The binder covered a surface of an ABM domain-containing protein from Flavobacterium formed by a helical stretch, an adjoining loop and nearby strands, where hydrophobic side chains lay beside a group of glutamates. All structures and binding outcomes described here came from a model, and none was measured.

Target sequence: MAIVIKFKHSNFTETKYLEAIKKLQDAGQGNPKGRSYHVCYGNNNEVDILDVWESMEDFEAFGEILIPILNSMEVKLGVPDIQNIFGIIKGY

Starting minibinder, 85 residues: DEEDDKESIYLLFRYILFFTKVILDEKDKLEYVIEFLKEFLERYPDNRYLRRLYRRLLSLYREGDEGGETILEIVEKAIKEVADE

Folding the sequences together gives this model.
């Protein structure tokens, strides 16, 4: 079942986010398997993240690559809000 | 109502277990897992399963490690015990 994950964690700036995205792209994980949607929003000093994953397993596999990258920037994943998705309607 | 509580924490416990593996890979000490759980209790202060897990790990931390089991095995076992009640 698809899941939605929201992170509300301080100290993750837009600059660090863009650096993380670049490092993920360099590691071949710019478009990881199973992530249907990724949104970075909120305040540029404390961004919020919303992800849609096809499964928890796909998220865990991506997390193994993501976490060392975030640690290199002294960013930690916060406490998430994780829920099952009952349906997705794409725009446009 | 109590079935909803169990189902509502399934994904969260799975996330906790995954991130515990990451924490222990970097710092193989149970105290860091306990500190990690404190953040979850701040986010979900009324979640009885999180409180039980925190108390269980704190108890195991105070007793010390009993040879043969890794810290990850101890944490994984505690998560399953709390989930099963």
């Amino acid at each position: 079942m698809a899941i939605v994950i929201k992170f509300k964690h301080s100290n993750f700036t837009e600059t660090k986010y863009l650096e993380a995205i670049k490092k993920l792209q360099d590691a071949g994980q710019g478009n990881p398997k199973g992530r249907s949607y990724h949104v970075c929003y909120g305040n540029n000093n404390e961004v919020d993240i919303l992800d849609v994953w096809e499964s928890m397993e796909d998220f865990e596999a991506f997390g193994e690559i993501l976490i060392p990258i975030l640690n290199s920037m002294e960013v930690k994943l916060g406490v998430p809000d994780i829920q099952n998705i009952f349906g997705i309607i794409k725009g446009y | 109502d109590e079935e909803d509580d169990k189902e509502s924490i399934y994904l969260l416990f799975r996330y906790i277990l995954f991130f515990t593996k990451v924490i222990l890979d970097e710092k193989d000490k149970l105290e860091y897992v306990i500190e990690f759980l404190k953040e979850f209790l701040e986010r979900y202060p009324d979640n009885r399963y999180l409180r039980r897990l925190y108390r269980r790990l704190l108890s195991l931390y105070r007793e010390g490690d009993e040879g043969g089991e890794t810290i990850l095995e101890i944490v994984e076992k505690a998560i399953k015990e709390v989930a099963d009640e």

The binder's first helix made most of the starting interface, running from Leu11 against the target's strands to Val22 against target Ile67. Binder Phe40, Arg43 and Tyr44 met the target's loop at Val79 and Pro80. Each round made substitutions in the incumbent, the best binder so far, and compared the variant with it.

## Round 1

Arg43Met/Leu60Lys gave a binder predicted to be weaker. Arg43, in the second helix, had packed against target Val79, while binder Leu60, in the third, had no steady target contact. The variant could not be placed confidently on the target, so neither substitution could be singled out.

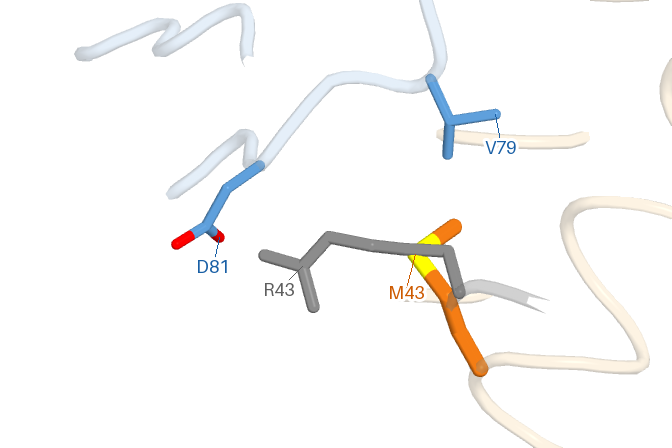
Arg43Met overlaid on the earlier pose near target Val79 and Asp81, with the old side chain gray, the new one orange and target residues blue. Dashes in these pictures mark polar contacts in a single prediction; the text follows the consensus of the predictions, so the two can differ.

## Round 2

Engineered into the incumbent, Arg14Lys/Phe18Asp greatly loosened predicted binding. Arg14 had formed salt bridges with target Glu57 and Glu60, and Phe18 had lain across target Glu60, Gly63, Glu64 and Ile67. No reliable pose emerged. Aspartate plausibly replaced hydrophobic packing with repulsion from the glutamates.

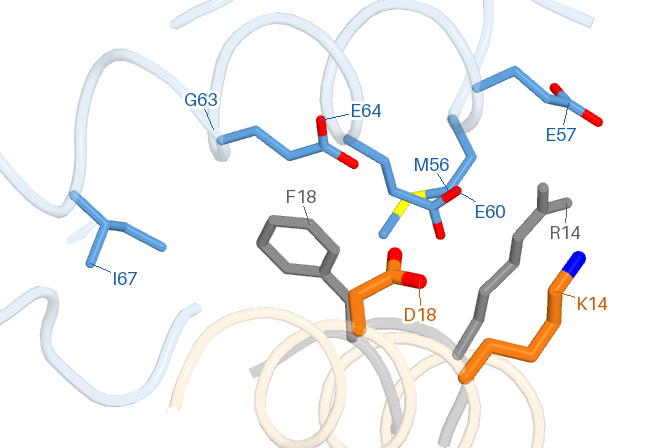
Arg14Lys/Phe18Asp overlaid on the earlier pose beside target Glu57, Glu60, Glu64 and Ile67.

## Round 3

With Leu11Ser/Glu26Leu introduced, binding was expected to weaken sharply. Leu11 had packed against target Ile3, Ile82 and Gln83, whereas Glu26, in a binder loop, only grazed target Asn71. The variant's placement was uncertain, but a small, polar serine would probably leave that largely hydrophobic patch uncovered.

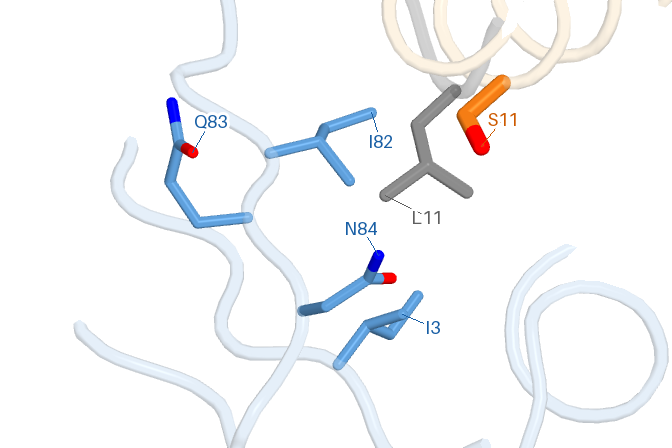
Leu11Ser with target Ile3, Ile82, Gln83 and Asn84.

## Round 4

For Leu11Asn/Arg14Lys, the computed verdict was an impaired binder, with no dependable pose. Asparagine brought a polar amide to the patch around target Ile82. Lysine kept the charge facing target Glu57 and Glu60 but lacked arginine's broad hydrogen-bonding group. Either could have contributed.

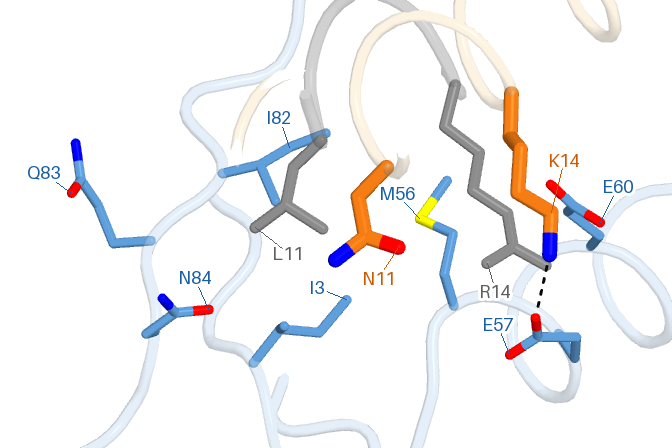
Leu11Asn/Arg14Lys with target Ile3, Glu57, Glu60 and Ile82.

## Round 5

Arg14Tyr/Tyr15Trp loosened modelled binding considerably. Tyr15 had sat among target Phe7, Phe59, Pro80 and Ile82 and hydrogen-bonded to the backbone of target Gly78. The variant lacked a credible pose. Tryptophan may have been too bulky for this site, and tyrosine at position 14 could not form salt bridges.

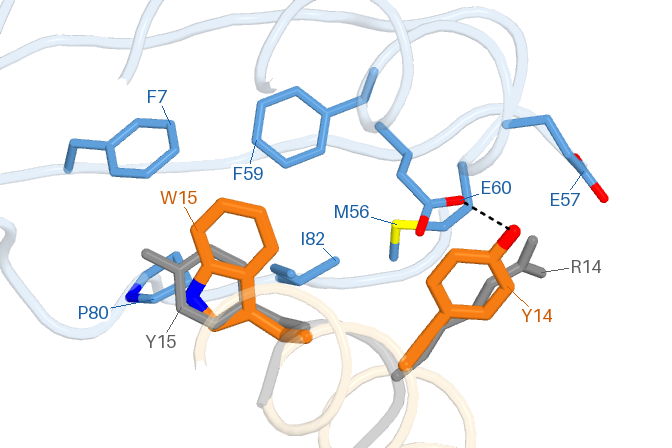
Arg14Tyr/Tyr15Trp with target Phe7, Glu57, Phe59, Glu60 and Pro80.

## Round 6

On introducing Phe19His/Val22Ala/Arg43Pro, predicted binding fell steeply. Phe19 had packed against target Ile67 and Leu77, and Val22 against the same isoleucine. No pose was convincing. Histidine and alanine offered less hydrophobic surface, and proline may have disturbed the second helix.

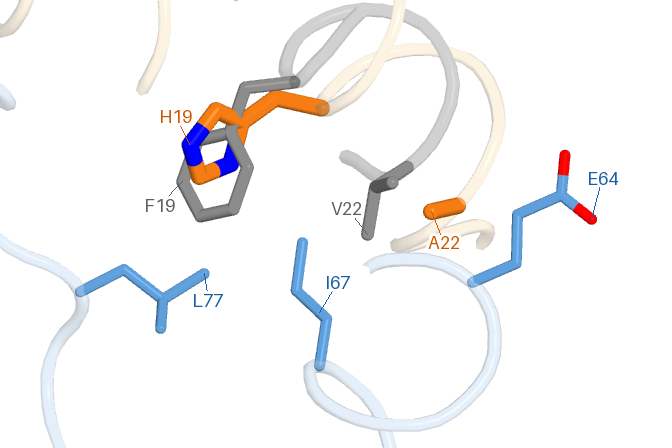
Phe19His/Val22Ala with target Glu64, Ile67 and Leu77.

## Round 7

Phe18Leu/Val22Thr was predicted to be a much better binder and became the incumbent. Leu18 kept the phenylalanine's partners, while Thr22 moved from target Ile67 to Glu64 and Pro68. Binder Tyr15 and Ile23 now reached target Ile67, and Ile23 also met target Asn71, although Leu11 lost target Ile3 and Tyr15 lost target Ile82. The smaller leucine may have let the helices settle together more closely, but its effect was not separated from the threonine's.

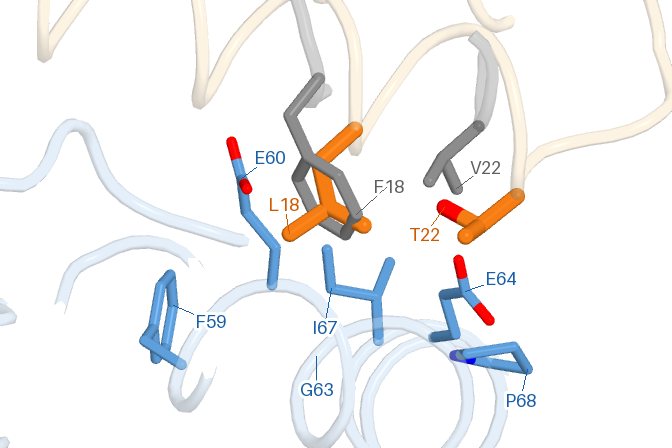
Phe18Leu/Val22Thr with target Glu60, Gly63, Glu64, Ile67 and Pro68.

## Round 8

Built into the new incumbent, Ser8Ile/Leu12Thr/Phe19Ser markedly loosened predicted binding and left the pose unresolved. Ser8 had hydrogen-bonded to target Gln83, Leu12 had packed against target Ile82, and Phe19 against target Ile67 and Leu77. Each substitution changed the polarity of an interface position, so the cause was ambiguous.

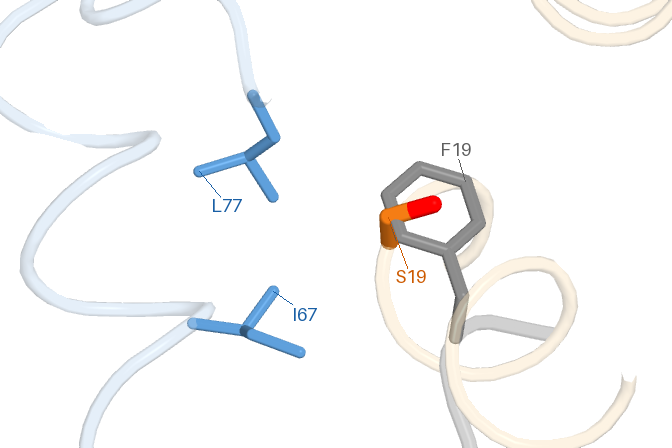
Phe19Ser with target Ile67 and Leu77.

## Round 9

When Phe19Trp/Tyr32Asp was introduced, binding was expected to weaken. Trp19 still met target Ile67 and Leu77, but Asp32, in the second helix, lost the tyrosine's packing against that leucine. Binder Leu11 gained target Gln83, while Tyr15 lost target Ile67. Uncovering the leucine or crowding by the larger ring could explain the decline.

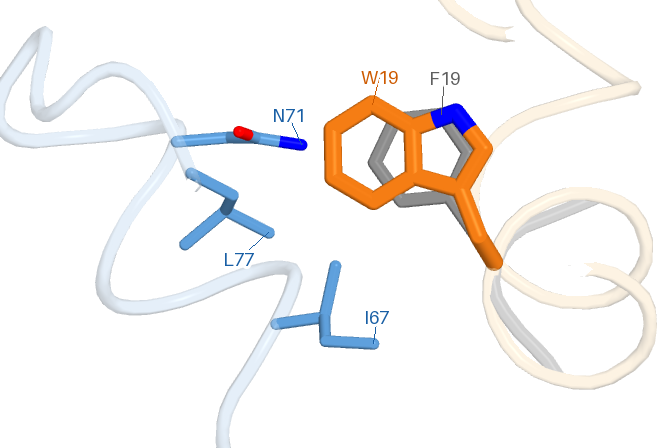
Phe19Trp with target Ile67, Asn71 and Leu77.

## Round 10

The computed verdict on Glu7Gln/Leu18Phe was a severely impaired binder, with no trustworthy pose. Binder Glu7 had only brushed target Asn84, whereas Leu18 lay centrally over target Gly63. Restoring phenylalanine partly reversed round 7, suggesting that leucine fitted better, though the glutamine's effect was unknown.

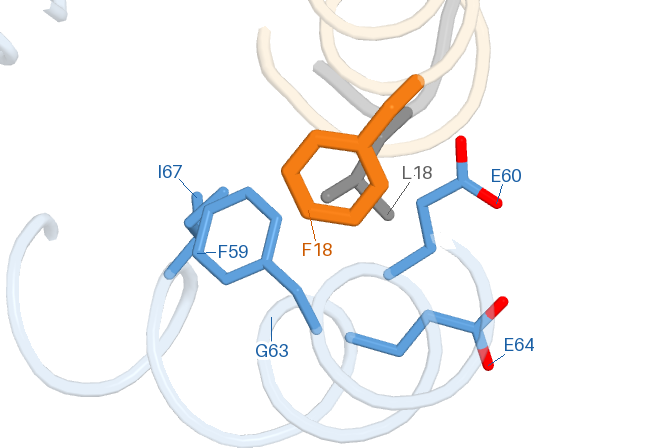
Leu18Phe with target Glu60, Gly63, Glu64 and Ile67.

## Round 11

Leu18His/Thr22Met greatly loosened modelled binding, and the variant could not be positioned with confidence. Histidine put a polar ring where leucine had covered target Gly63 and Ile67. Methionine may have been too long for the threonine's place beside target Glu64 and Pro68.

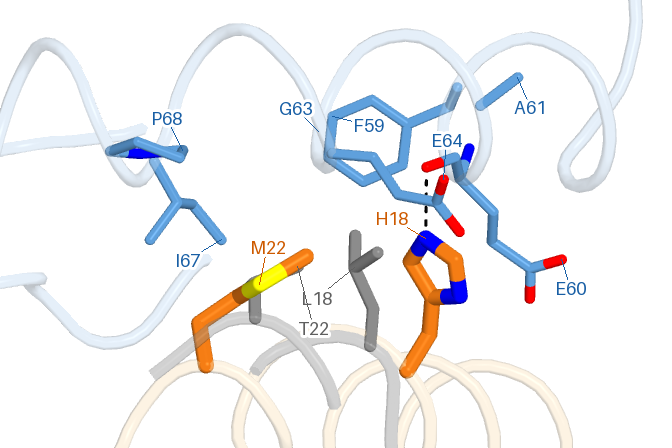
Leu18His/Thr22Met with target Gly63, Glu64, Ile67 and Pro68.

## Round 12

With Leu18Met/Phe19Ser in place, binding was predicted to weaken substantially. Met18 stayed packed, exchanging target Glu64 for Phe59, but Ser19 scarcely reached target Ile67 and Leu77. Binder Tyr15 and Ile23 also lost target Ile67, and Thr22 lost target Glu64. Tyr15 regained target Ile82 and binder Lys21 formed a salt bridge with target Glu64, but these apparently could not offset the poorer coverage of Ile67.

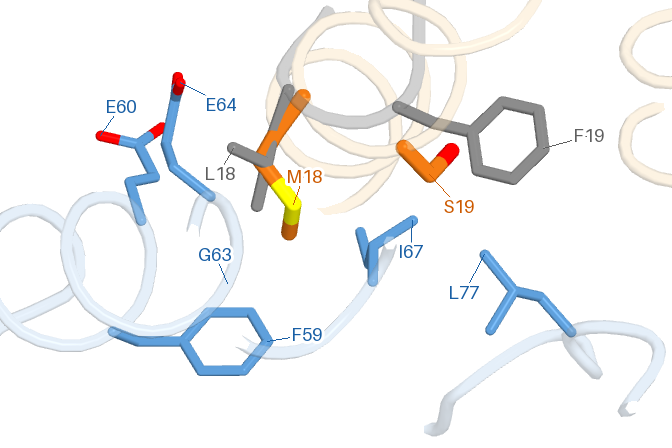
Leu18Met/Phe19Ser with target Phe59, Gly63, Ile67 and Leu77.

## Round 13

Ser8Ile/Leu12Thr/Leu24Lys was predicted to be an improved binder and was carried forward. Ile8 packed against target Gln83 in place of the hydrogen bond, Thr12 made only glancing contacts, and Lys24, like the leucine, made no steady one. Binder Thr22 reached target Ile67, and binder Tyr32 and Glu39 hydrogen-bonded to the target backbone at Val75 and Val79, respectively, while Phe40 lost Val79. Round 8 had shared the substitutions at positions 8 and 12, which pointed to Phe19Ser as its likely liability.

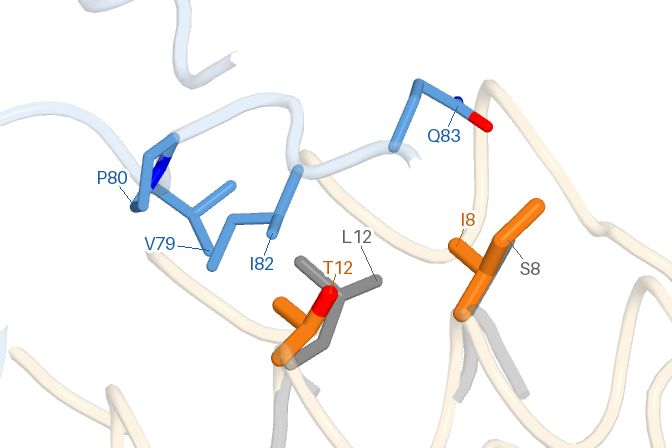
Ser8Ile/Leu12Thr with target Val79, Pro80, Ile82 and Gln83.

## Round 14

Added to that design, Asp5Glu/Ile23Leu tightened predicted binding, and the variant became the incumbent. Leu23, just past the first helix, kept target Ile67 and Asn71 and added Pro68. Position 5 had no steady contact before or after, and Tyr32 lost its bond to target Val75. Leucine's different branching plausibly extended the packing, though it was not tested alone.

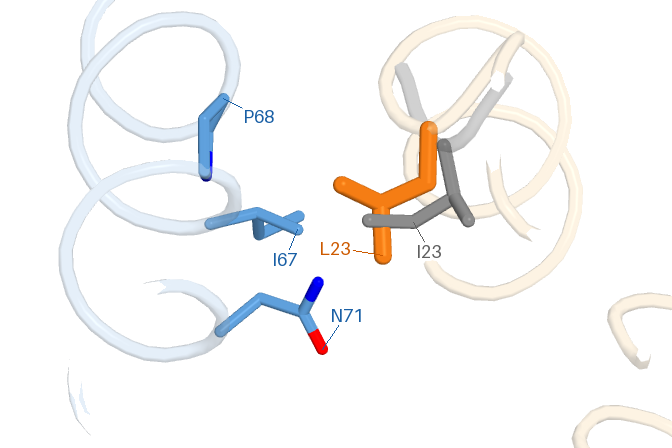
Ile23Leu with target Ile67, Pro68 and Asn71.

## Round 15

Once Glu39Leu/Arg43Leu was introduced, expected binding dropped sharply. In the incumbent, Glu39 packed against target Val79, and Arg43 hydrogen-bonded to the target backbone at Val79 and Pro80. Leu39 only grazed the valine, and Leu43, whose side chain cannot donate hydrogen bonds, lost steady contact. Binder Tyr15 also lost target Ile67, and Thr22 and Leu23 lost target Pro68, suggesting that this edge steadied the wider interface.

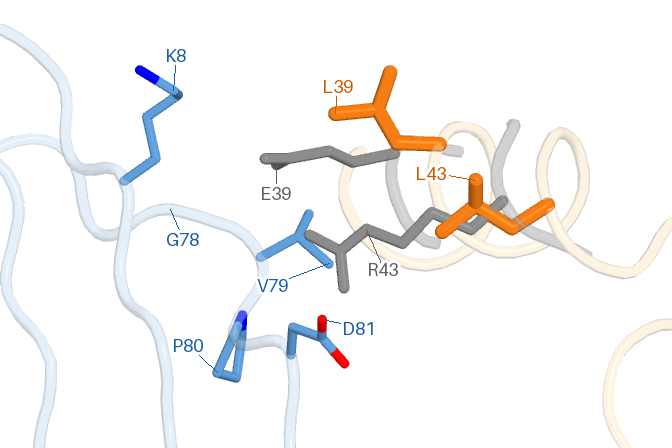
Glu39Leu/Arg43Leu with target Gly78, Val79, Pro80 and Asp81.

## Round 16

For Glu7Lys/Arg43Met, the modelled verdict was a much poorer binder. Lys7 only brushed target Asn84, against which the glutamate had packed. Met43 lost the backbone hydrogen bonds and hardly touched target Val79. Binder Tyr15 and Leu23 lost target Ile67, and Thr22 lost target Glu64. Every replacement of Arg43 had accompanied a predicted decline, though always alongside other substitutions.

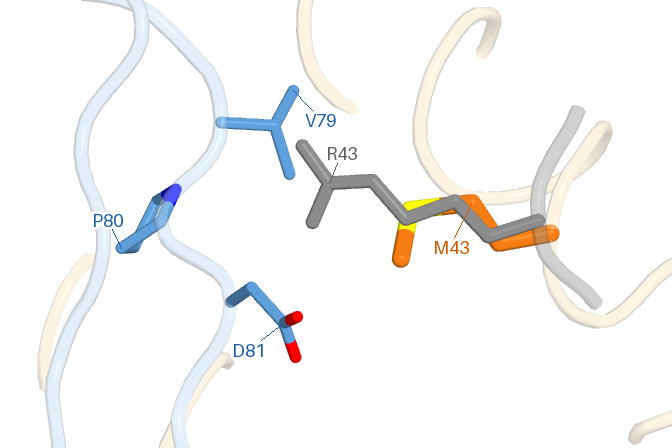
Arg43Met with target Val79, Pro80 and Asp81.

## Round 17

Engineered into the incumbent, Leu11Val/Ser59Lys strongly loosened predicted binding, and the pose shifted. Leu11 had spanned target Met56 and Ile82, whereas Val11 met target Met56, Phe59 and Glu60. Binder Glu7 gained target Met56, but Arg14 lost it and the salt bridge to target Glu57, and Ile8 left target Gln83. Binder position 59 had no steady contact in either form, so valine's shorter reach was the likelier cause.

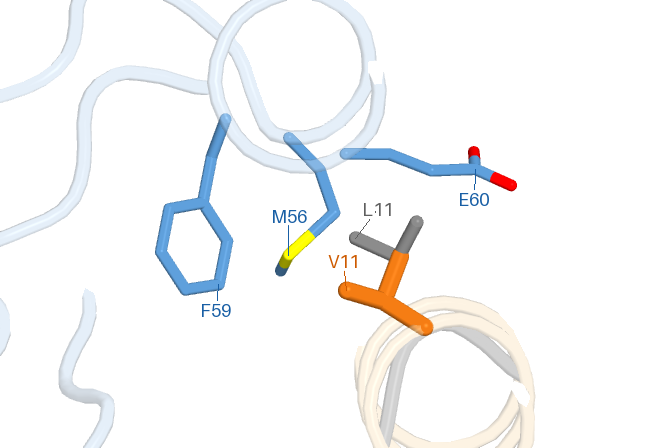
Leu11Val with target Met56, Phe59 and Glu60, the old binder overlaid on the new pose.

## Round 18

With Glu26Leu/Glu35Tyr introduced, binding was expected to weaken greatly. Tyr35, in the second helix, packed against target Lys76, which the glutamate had only skimmed, while Leu26 lost a faint contact with target Asn71. Binder Tyr15 lost target Phe7, Thr22 lost target Glu64, and Leu23 lost target Ile67. The local contacts did not explain so large an effect.

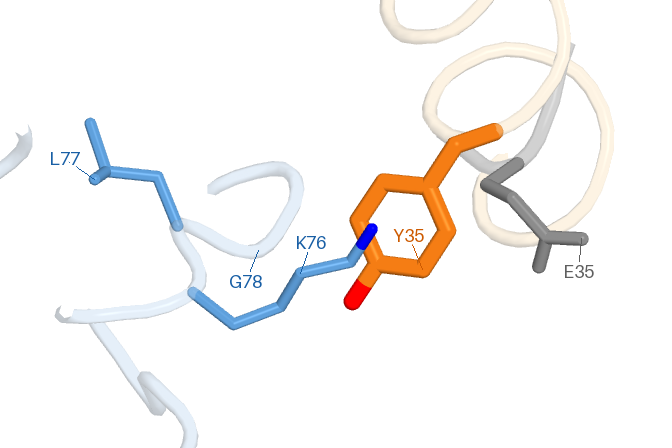
Glu35Tyr with target Lys76, Leu77 and Gly78.

## The resulting design

The best design was that of round 14, carrying Asp5Glu/Ser8Ile/Leu12Thr/Phe18Leu/Val22Thr/Ile23Leu/Leu24Lys. It was predicted to bind far better than the starting binder, and its interface was modelled with confidence.

Final sequence: DEEDEKEIIYLTFRYILLFTKTLKDEKDKLEYVIEFLKEFLERYPDNRYLRRLYRRLLSLYREGDEGGETILEIVEKAIKEVADE

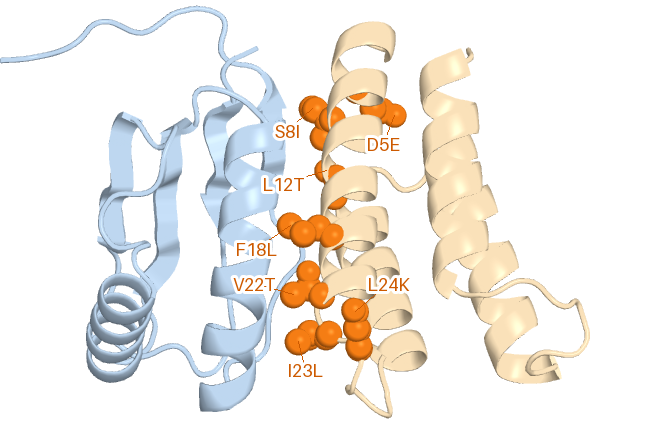
The whole final complex, with the target pale blue, the binder pale orange and side chains that differ from the start as orange spheres.

## What the predictions favored

Because substitutions came in groups, preferences at single positions remained inferences. The predictions favored close coverage of target Ile67 by binder Tyr15, Leu18, Phe19, Thr22 and Leu23. Position 18 suited a medium-sized aliphatic side chain over target Gly63, position 19 a phenyl ring between target Ile67 and Leu77, and position 22 a compact threonine. Tyr15 also lay against target Phe7, Phe59 and Pro80.

Toward the other end of the first helix, the predictions favored leucine's reach at position 11, spanning target Met56 and Ile82, and arginine at 14, paired with target Glu57 and Glu60. Along the target's loop, they favored binder Tyr32 against Leu77, with Phe36 packing alongside, and a long hydrogen-bond donor, Arg43, at the backbone of Val79 and Pro80.

The changes to avoid, on these predictions, were smaller or polar side chains at binder positions 11 and 19, rings or a negative charge at 18, tryptophan at 15 or 19, loss of either arginine, and hydrophobic replacements for the peripheral glutamates at 26, 35 and 39.